A lone aspartate is the only charged residue in this binding site, a patch of loops otherwise made of alanine, leucine, isoleucine and proline. The target is a DUF2190 family protein from Hyphomicrobiales, and the binder is an antibody Fv, numbered sequentially along each chain.

Target sequence: MKTFIQDGQVVPMTAPAGGVTSGTAYLIGGVVVVAMQDAAVGAKFPAMVDGCMWLPKQPALAIAEGSVLYWDNTNKYLTTTTASNTKCGFAYNGGALAADAQIQIRLYAQSQ

Starting antibody: VH: EVQLVESGGVLVKPGGSLKLSCAASGFTFSSYWMSWVRQTPEKRLEWVATIDWDEKYKYYTDDVKGRFTVSRDNARNNLFLQMSHLRSEDTGIYYCSRGTKELYFEFWGRGTTLTVSS VL: DIQMTQSPTSLSVSVGETVTITCRISENVFKYLAWYQQKEGKSPQLLVYAASNLADGVPSRFSGSGSGTQYSLKINSLQSEDFGNYYCQHHLKVPLTFGGGTKVEIK

Every structure here is modelled, and every effect on binding comes from a computed interface score rather than an experiment. Each trial is compared with the working design, the best so far, which at the outset is the starting antibody.

## Trial 1: heavy-chain 33, light-chain 30

What happens with valine in place of both heavy-chain Trp33 and light-chain Phe30?

Result: The pair comes out far behind in the prediction. Trp33 rests against target Ala60 and Ala99, and Phe30 against Ala64, but the variant cannot be placed reliably. Valine may be too short to reach these small side chains, though either replacement could be responsible.

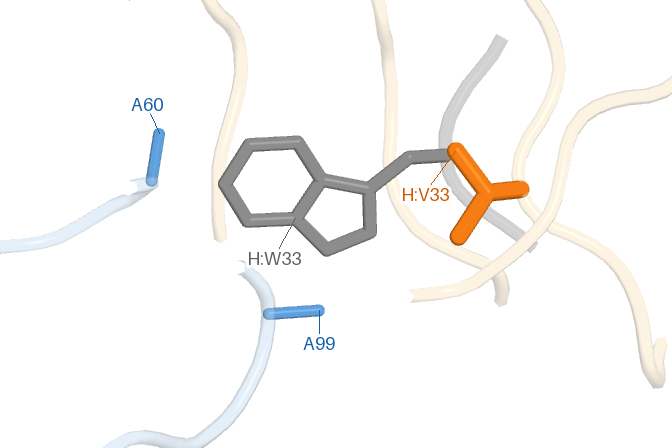
Valine (orange) in place of heavy-chain Trp33 (gray), with target Ala60 and Ala99 (blue). In every panel, a dashed line is a polar contact in that particular model; the text follows the consensus of the predictions, so the two can differ.

## Trial 2: light-chain 32

How does valine fare in place of light-chain Tyr32?

Result: It is far inferior by the score. The tyrosine in CDR-L1 touches target Ala62, whereas valine leaves the binding mode uncertain. The broad ring probably supplies surface that a short branched side chain cannot.

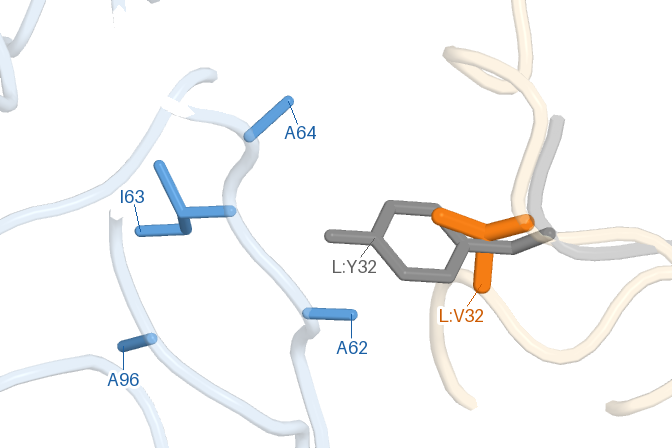
Valine in place of light-chain Tyr32, with target Ala62, Ile63, Ala64 and Ala96.

## Trial 3: heavy-chain 103

What does arginine do in place of heavy-chain Leu103?

Result: It is predicted to be very harmful. This CDR-H3 leucine bridges the two target loops at Ala60 and Ala98; with arginine, no dependable complex emerges. A long, charged side chain presumably fits poorly between nonpolar alanines.

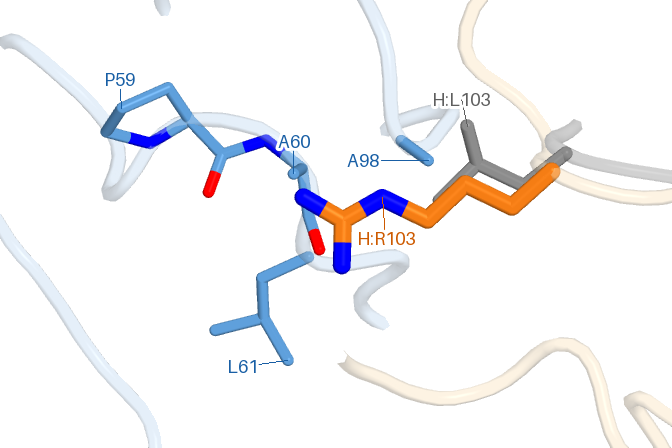
Arginine in place of heavy-chain Leu103, laid onto the earlier pose, with target Pro59, Ala60, Leu61 and Ala98.

## Trial 4: heavy-chain 101

What about isoleucine in place of heavy-chain Lys101?

Result: The variant falls far behind in the prediction. Lys101 lies against target Leu97 and Ala99, and its backbone hydrogen-bonds to those of Ala98 and Ala99. Isoleucine yields no trustworthy pose. Branching beside the backbone may disturb that pairing, and the positive charge is also lost.

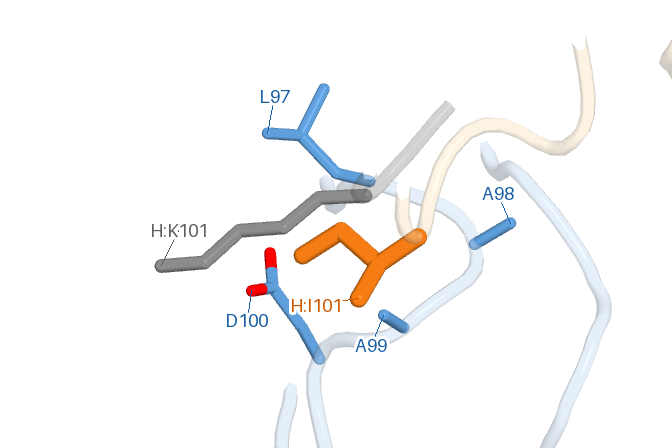
Isoleucine in place of heavy-chain Lys101, laid onto the earlier pose, with target Leu97, Ala98, Ala99 and Asp100.

## Trial 5: light-chain 94

What follows from threonine in place of light-chain Val94?

Result: By the score, it is greatly inferior. Val94 in CDR-L3 touches target Ala60 and forms a backbone hydrogen bond with it, while the variant's placement is unresolved. Threonine has nearly the same shape, so its polar hydroxyl is the likely problem.

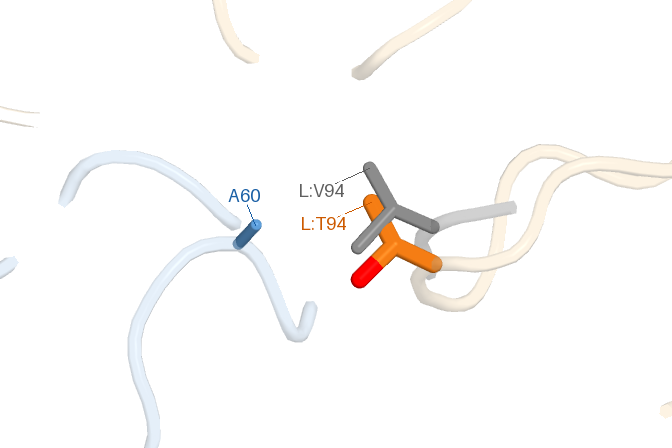
Threonine in place of light-chain Val94, with target Ala60.

## Trial 6: heavy-chain 101

How does arginine compare in place of heavy-chain Lys101?

Result: It is predicted to be harmless, with no clear gain. Arginine preserves the contacts with target Leu97 and Ala99 and the backbone bonds, and adds a salt bridge to Asp100. Exposed salt bridges often earn little, which may explain the tie. Lysine stays.

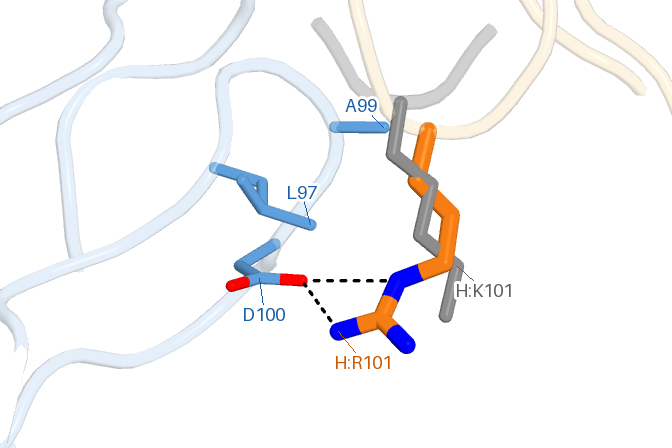
Arginine in place of heavy-chain Lys101, with target Leu97, Ala99 and Asp100.

## Trial 7: heavy-chain 101, light-chain 92

What if arginine in place of heavy-chain Lys101 is joined by tyrosine in place of light-chain Leu92?

Result: This combination comes out behind in the prediction. Leu92 meets target Ala62 through packing and a backbone hydrogen bond, but the variant has no reliable pose. Since arginine alone is neutral, suspicion falls on the tyrosine, whose ring may crowd this contact.

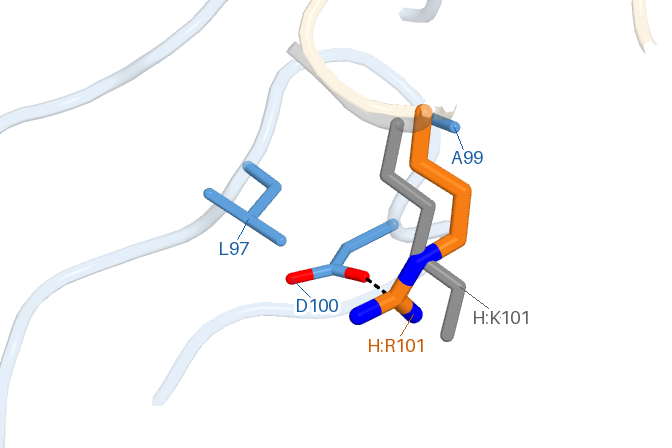
Arginine in place of heavy-chain Lys101, with target Leu97, Ala99 and Asp100.

## Trial 8: light-chain 32

What happens with phenylalanine in place of light-chain Tyr32?

Result: It is superior by the score and enters the working design. Where tyrosine touches target Ala62, phenylalanine also reaches Ile63 and Ala64. Shedding the hydroxyl seems to let the ring settle against this nonpolar stretch, while keeping the bulk that valine lacks.

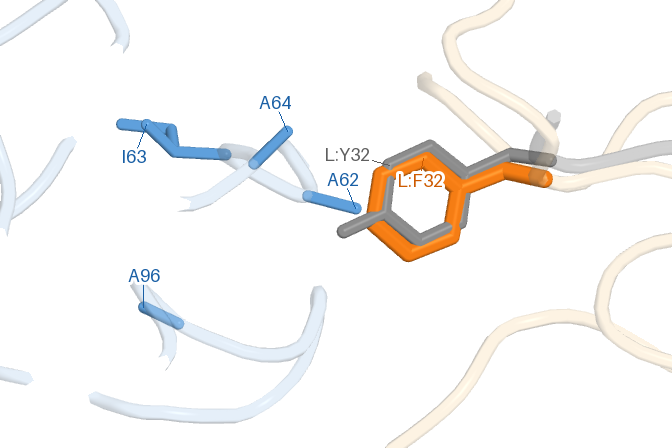
Phenylalanine in place of light-chain Tyr32, with target Ala62, Ile63, Ala64 and Ala96.

## Trial 9: heavy-chain 57 and 103

What comes of valine in place of both heavy-chain Tyr57 and Leu103?

Result: Together they are predicted to be very harmful. Tyr57 in CDR-H2 covers target Pro59, and Leu103 spans Ala60 and Ala98; the variant cannot be positioned with confidence. Aromatic rings stack well on proline, and valine is shorter than leucine, so either loss could matter.

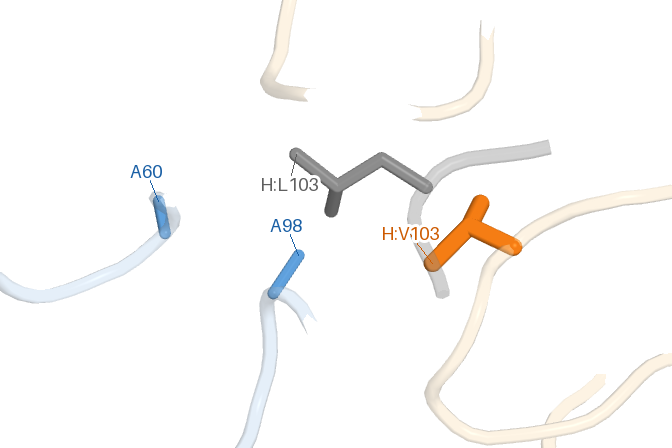
Valine in place of heavy-chain Leu103, with target Ala60 and Ala98.

## Trial 10: heavy-chain 33, light-chain 30

How does the design respond to glutamine in place of heavy-chain Trp33 and asparagine in place of light-chain Phe30?

Result: It lands far behind in the prediction. The rings on target Ala60, Ala99 and Ala64 are gone, and the pose becomes doubtful. Alanine side chains offer amides no hydrogen-bond partner, so, as with the valines, lost aromatic surface is a plausible cause.

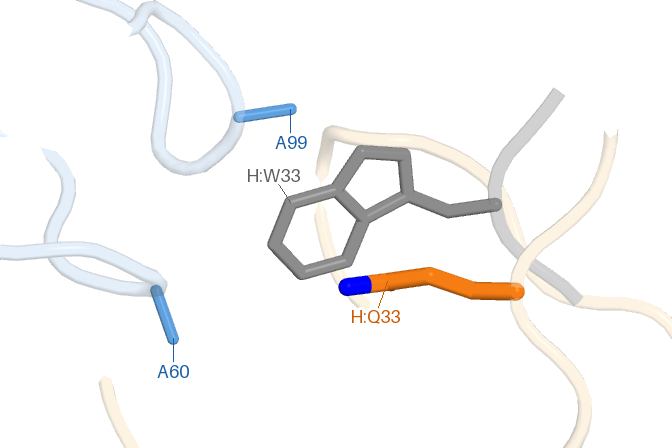
Glutamine in place of heavy-chain Trp33, with target Ala60 and Ala99.

## Trial 11: heavy-chain 103, light-chain 30

What about valine in place of heavy-chain Leu103, with leucine in place of light-chain Phe30?

Result: The pair is far inferior by the score. Leu103's contacts with target Ala60 and Ala98, and Phe30's with Ala64, give way to an uncertain arrangement. Both replacements are smaller yet still nonpolar, suggesting that size and shape matter in at least one position.

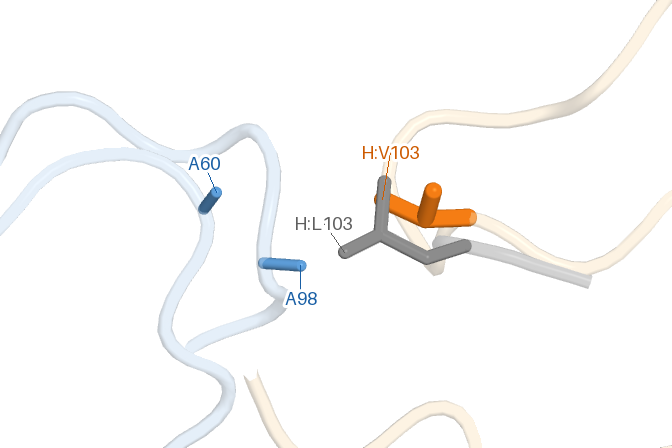
Valine in place of heavy-chain Leu103, with target Ala60 and Ala98.

## Trial 12: heavy-chain 101

With light-chain Phe32 present, how does arginine do in place of heavy-chain Lys101?

Result: The two come out level in the prediction. In this working design, lysine already forms the salt bridge to target Asp100. Arginine reproduces it, along with the packing and backbone bonds, so the long, positive side chains appear interchangeable. Lysine is retained.

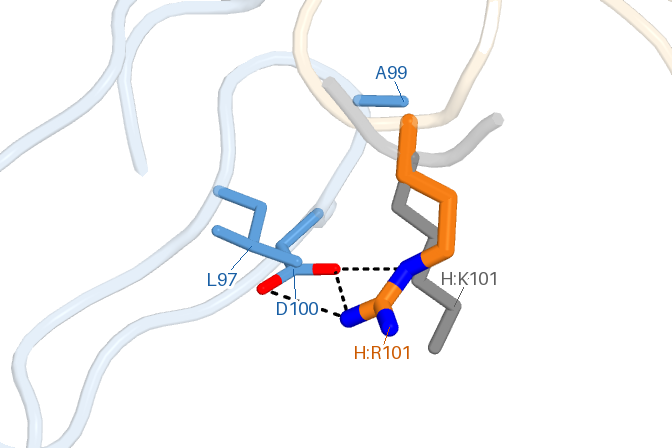
Arginine in place of heavy-chain Lys101, with target Leu97, Ala99 and Asp100.

## Trial 13: heavy-chain 104

What does asparagine do in place of heavy-chain Tyr104?

Result: It is predicted to be helpful and is carried forward. Neither residue touches the target consistently, and a contact that the working design had between heavy-chain Trp53 and target Ala99 fades. The contacts do not explain the gain; an effect on CDR-H3 shape is one possibility.

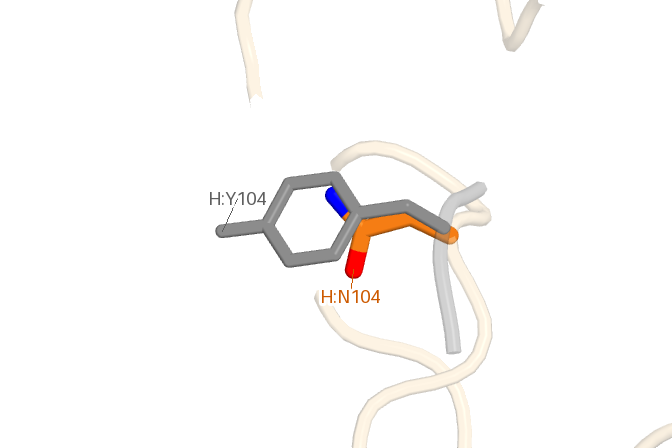
Asparagine in place of heavy-chain Tyr104, with no target residue close enough to draw.

## Trial 14: light-chain 30

How does histidine fare in place of light-chain Phe30?

Result: The score shows no real difference, so phenylalanine stays. Histidine keeps the contact with target Ala64, suggesting that a flat ring suffices even when more polar. Valine, asparagine and leucine were tried here only in pairs, so a ring is not proven necessary.

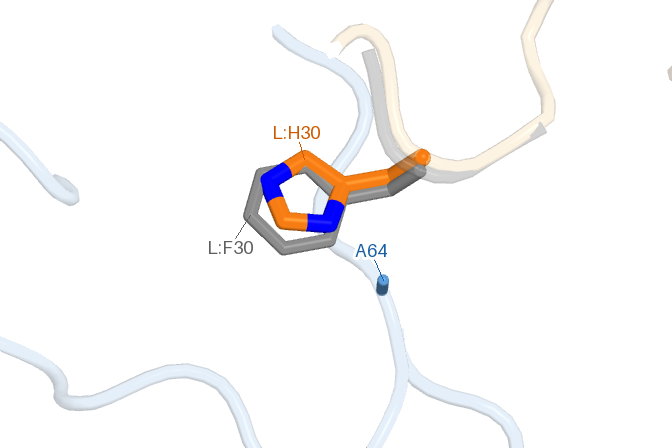
Histidine in place of light-chain Phe30, with target Ala64.

## Trial 15: heavy-chain 33 and 59

What follows from aspartate in place of heavy-chain Trp33 and phenylalanine in place of heavy-chain Tyr59?

Result: The variant is far inferior by the score. Both original rings contact target Ala60, with Trp33 also reaching Ala99; afterwards, no convincing complex is found. A small charged group against alanines seems a likelier cause than a missing hydroxyl, but the effects are not separated.

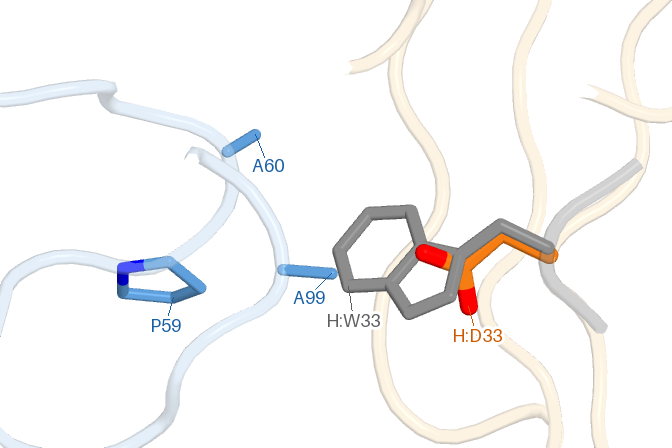
Aspartate in place of heavy-chain Trp33, laid onto the earlier pose, with target Pro59, Ala60 and Ala99.

## Trial 16: heavy-chain 53 and 102

What happens with lysine in place of heavy-chain Trp53 and glycine in place of heavy-chain Glu102?

Result: The pair comes out ahead in the prediction and joins the working design. Trp53 only grazes target Ala99, and lysine makes no lasting contact. Glu102 rests on Leu97, whereas glycine just brushes Leu97 and Ala98. These lighter contacts do not explain the gain. A more flexible loop or a more positive charge near target Asp100 might, but neither replacement can be credited alone.

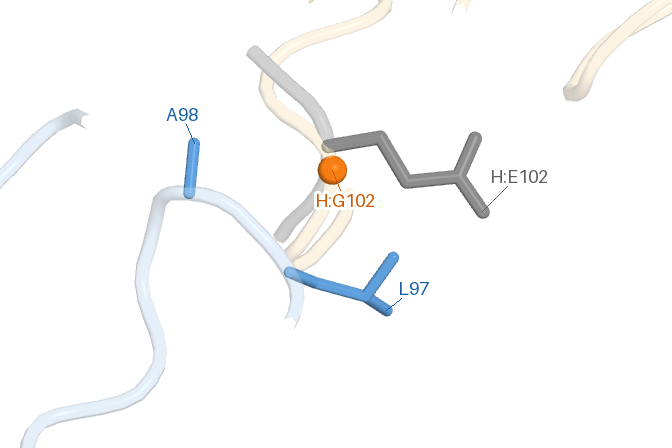
Glycine in place of heavy-chain Glu102, with target Leu97 and Ala98.

## What the target wants

The best design overall carries light-chain Phe32 and heavy-chain Lys53, Gly102 and Asn104. It is far superior to the start by the score, and its modelled interface is moderately confident.

Final antibody: VH: EVQLVESGGVLVKPGGSLKLSCAASGFTFSSYWMSWVRQTPEKRLEWVATIDKDEKYKYYTDDVKGRFTVSRDNARNNLFLQMSHLRSEDTGIYYCSRGTKGLNFEFWGRGTTLTVSS VL: DIQMTQSPTSLSVSVGETVTITCRISENVFKFLAWYQQKEGKSPQLLVYAASNLADGVPSRFSGSGSGTQYSLKINSLQSEDFGNYYCQHHLKVPLTFGGGTKVEIK

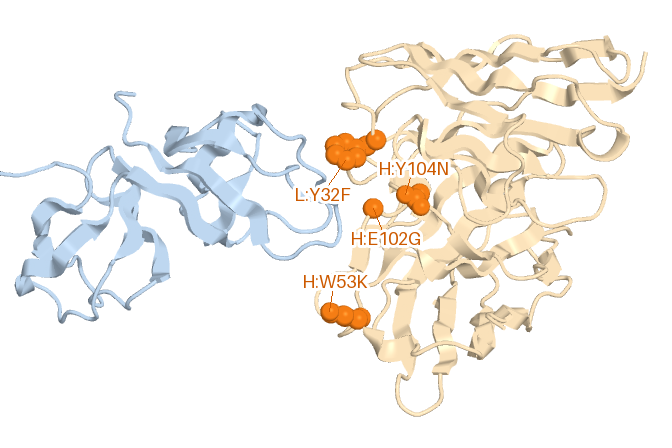
The final complex, with the target pale blue, the binder pale orange and the side chains that differ from the start as orange spheres.

The predictions favor broad, nonpolar cover for these alanine-rich loops. On the heavy chain, that means keeping Trp33 and Leu103 across the two loops, Tyr57 on target Pro59 and Tyr59 on Ala60, although the aromatic residues were tested only in pairs. Heavy-chain 101 suits lysine or arginine, pairing its backbone with target Ala98 and Ala99 while reaching Asp100.

On the light chain, they favor phenylalanine at 32, along target Ala62 to Ala64, and phenylalanine or histidine at 30. Leu92 on target Ala62 and Val94 on Ala60 complete the patch, with the untested Lys93 against Leu61.

The predictions discourage shrinking the central rings, putting charge or hydroxyls into the close nonpolar contacts, and using isoleucine at heavy-chain 101 or, probably, tyrosine at light-chain 92. They leave more room for change at heavy-chain 53, 102 and 104, which end up making little or no contact with the target.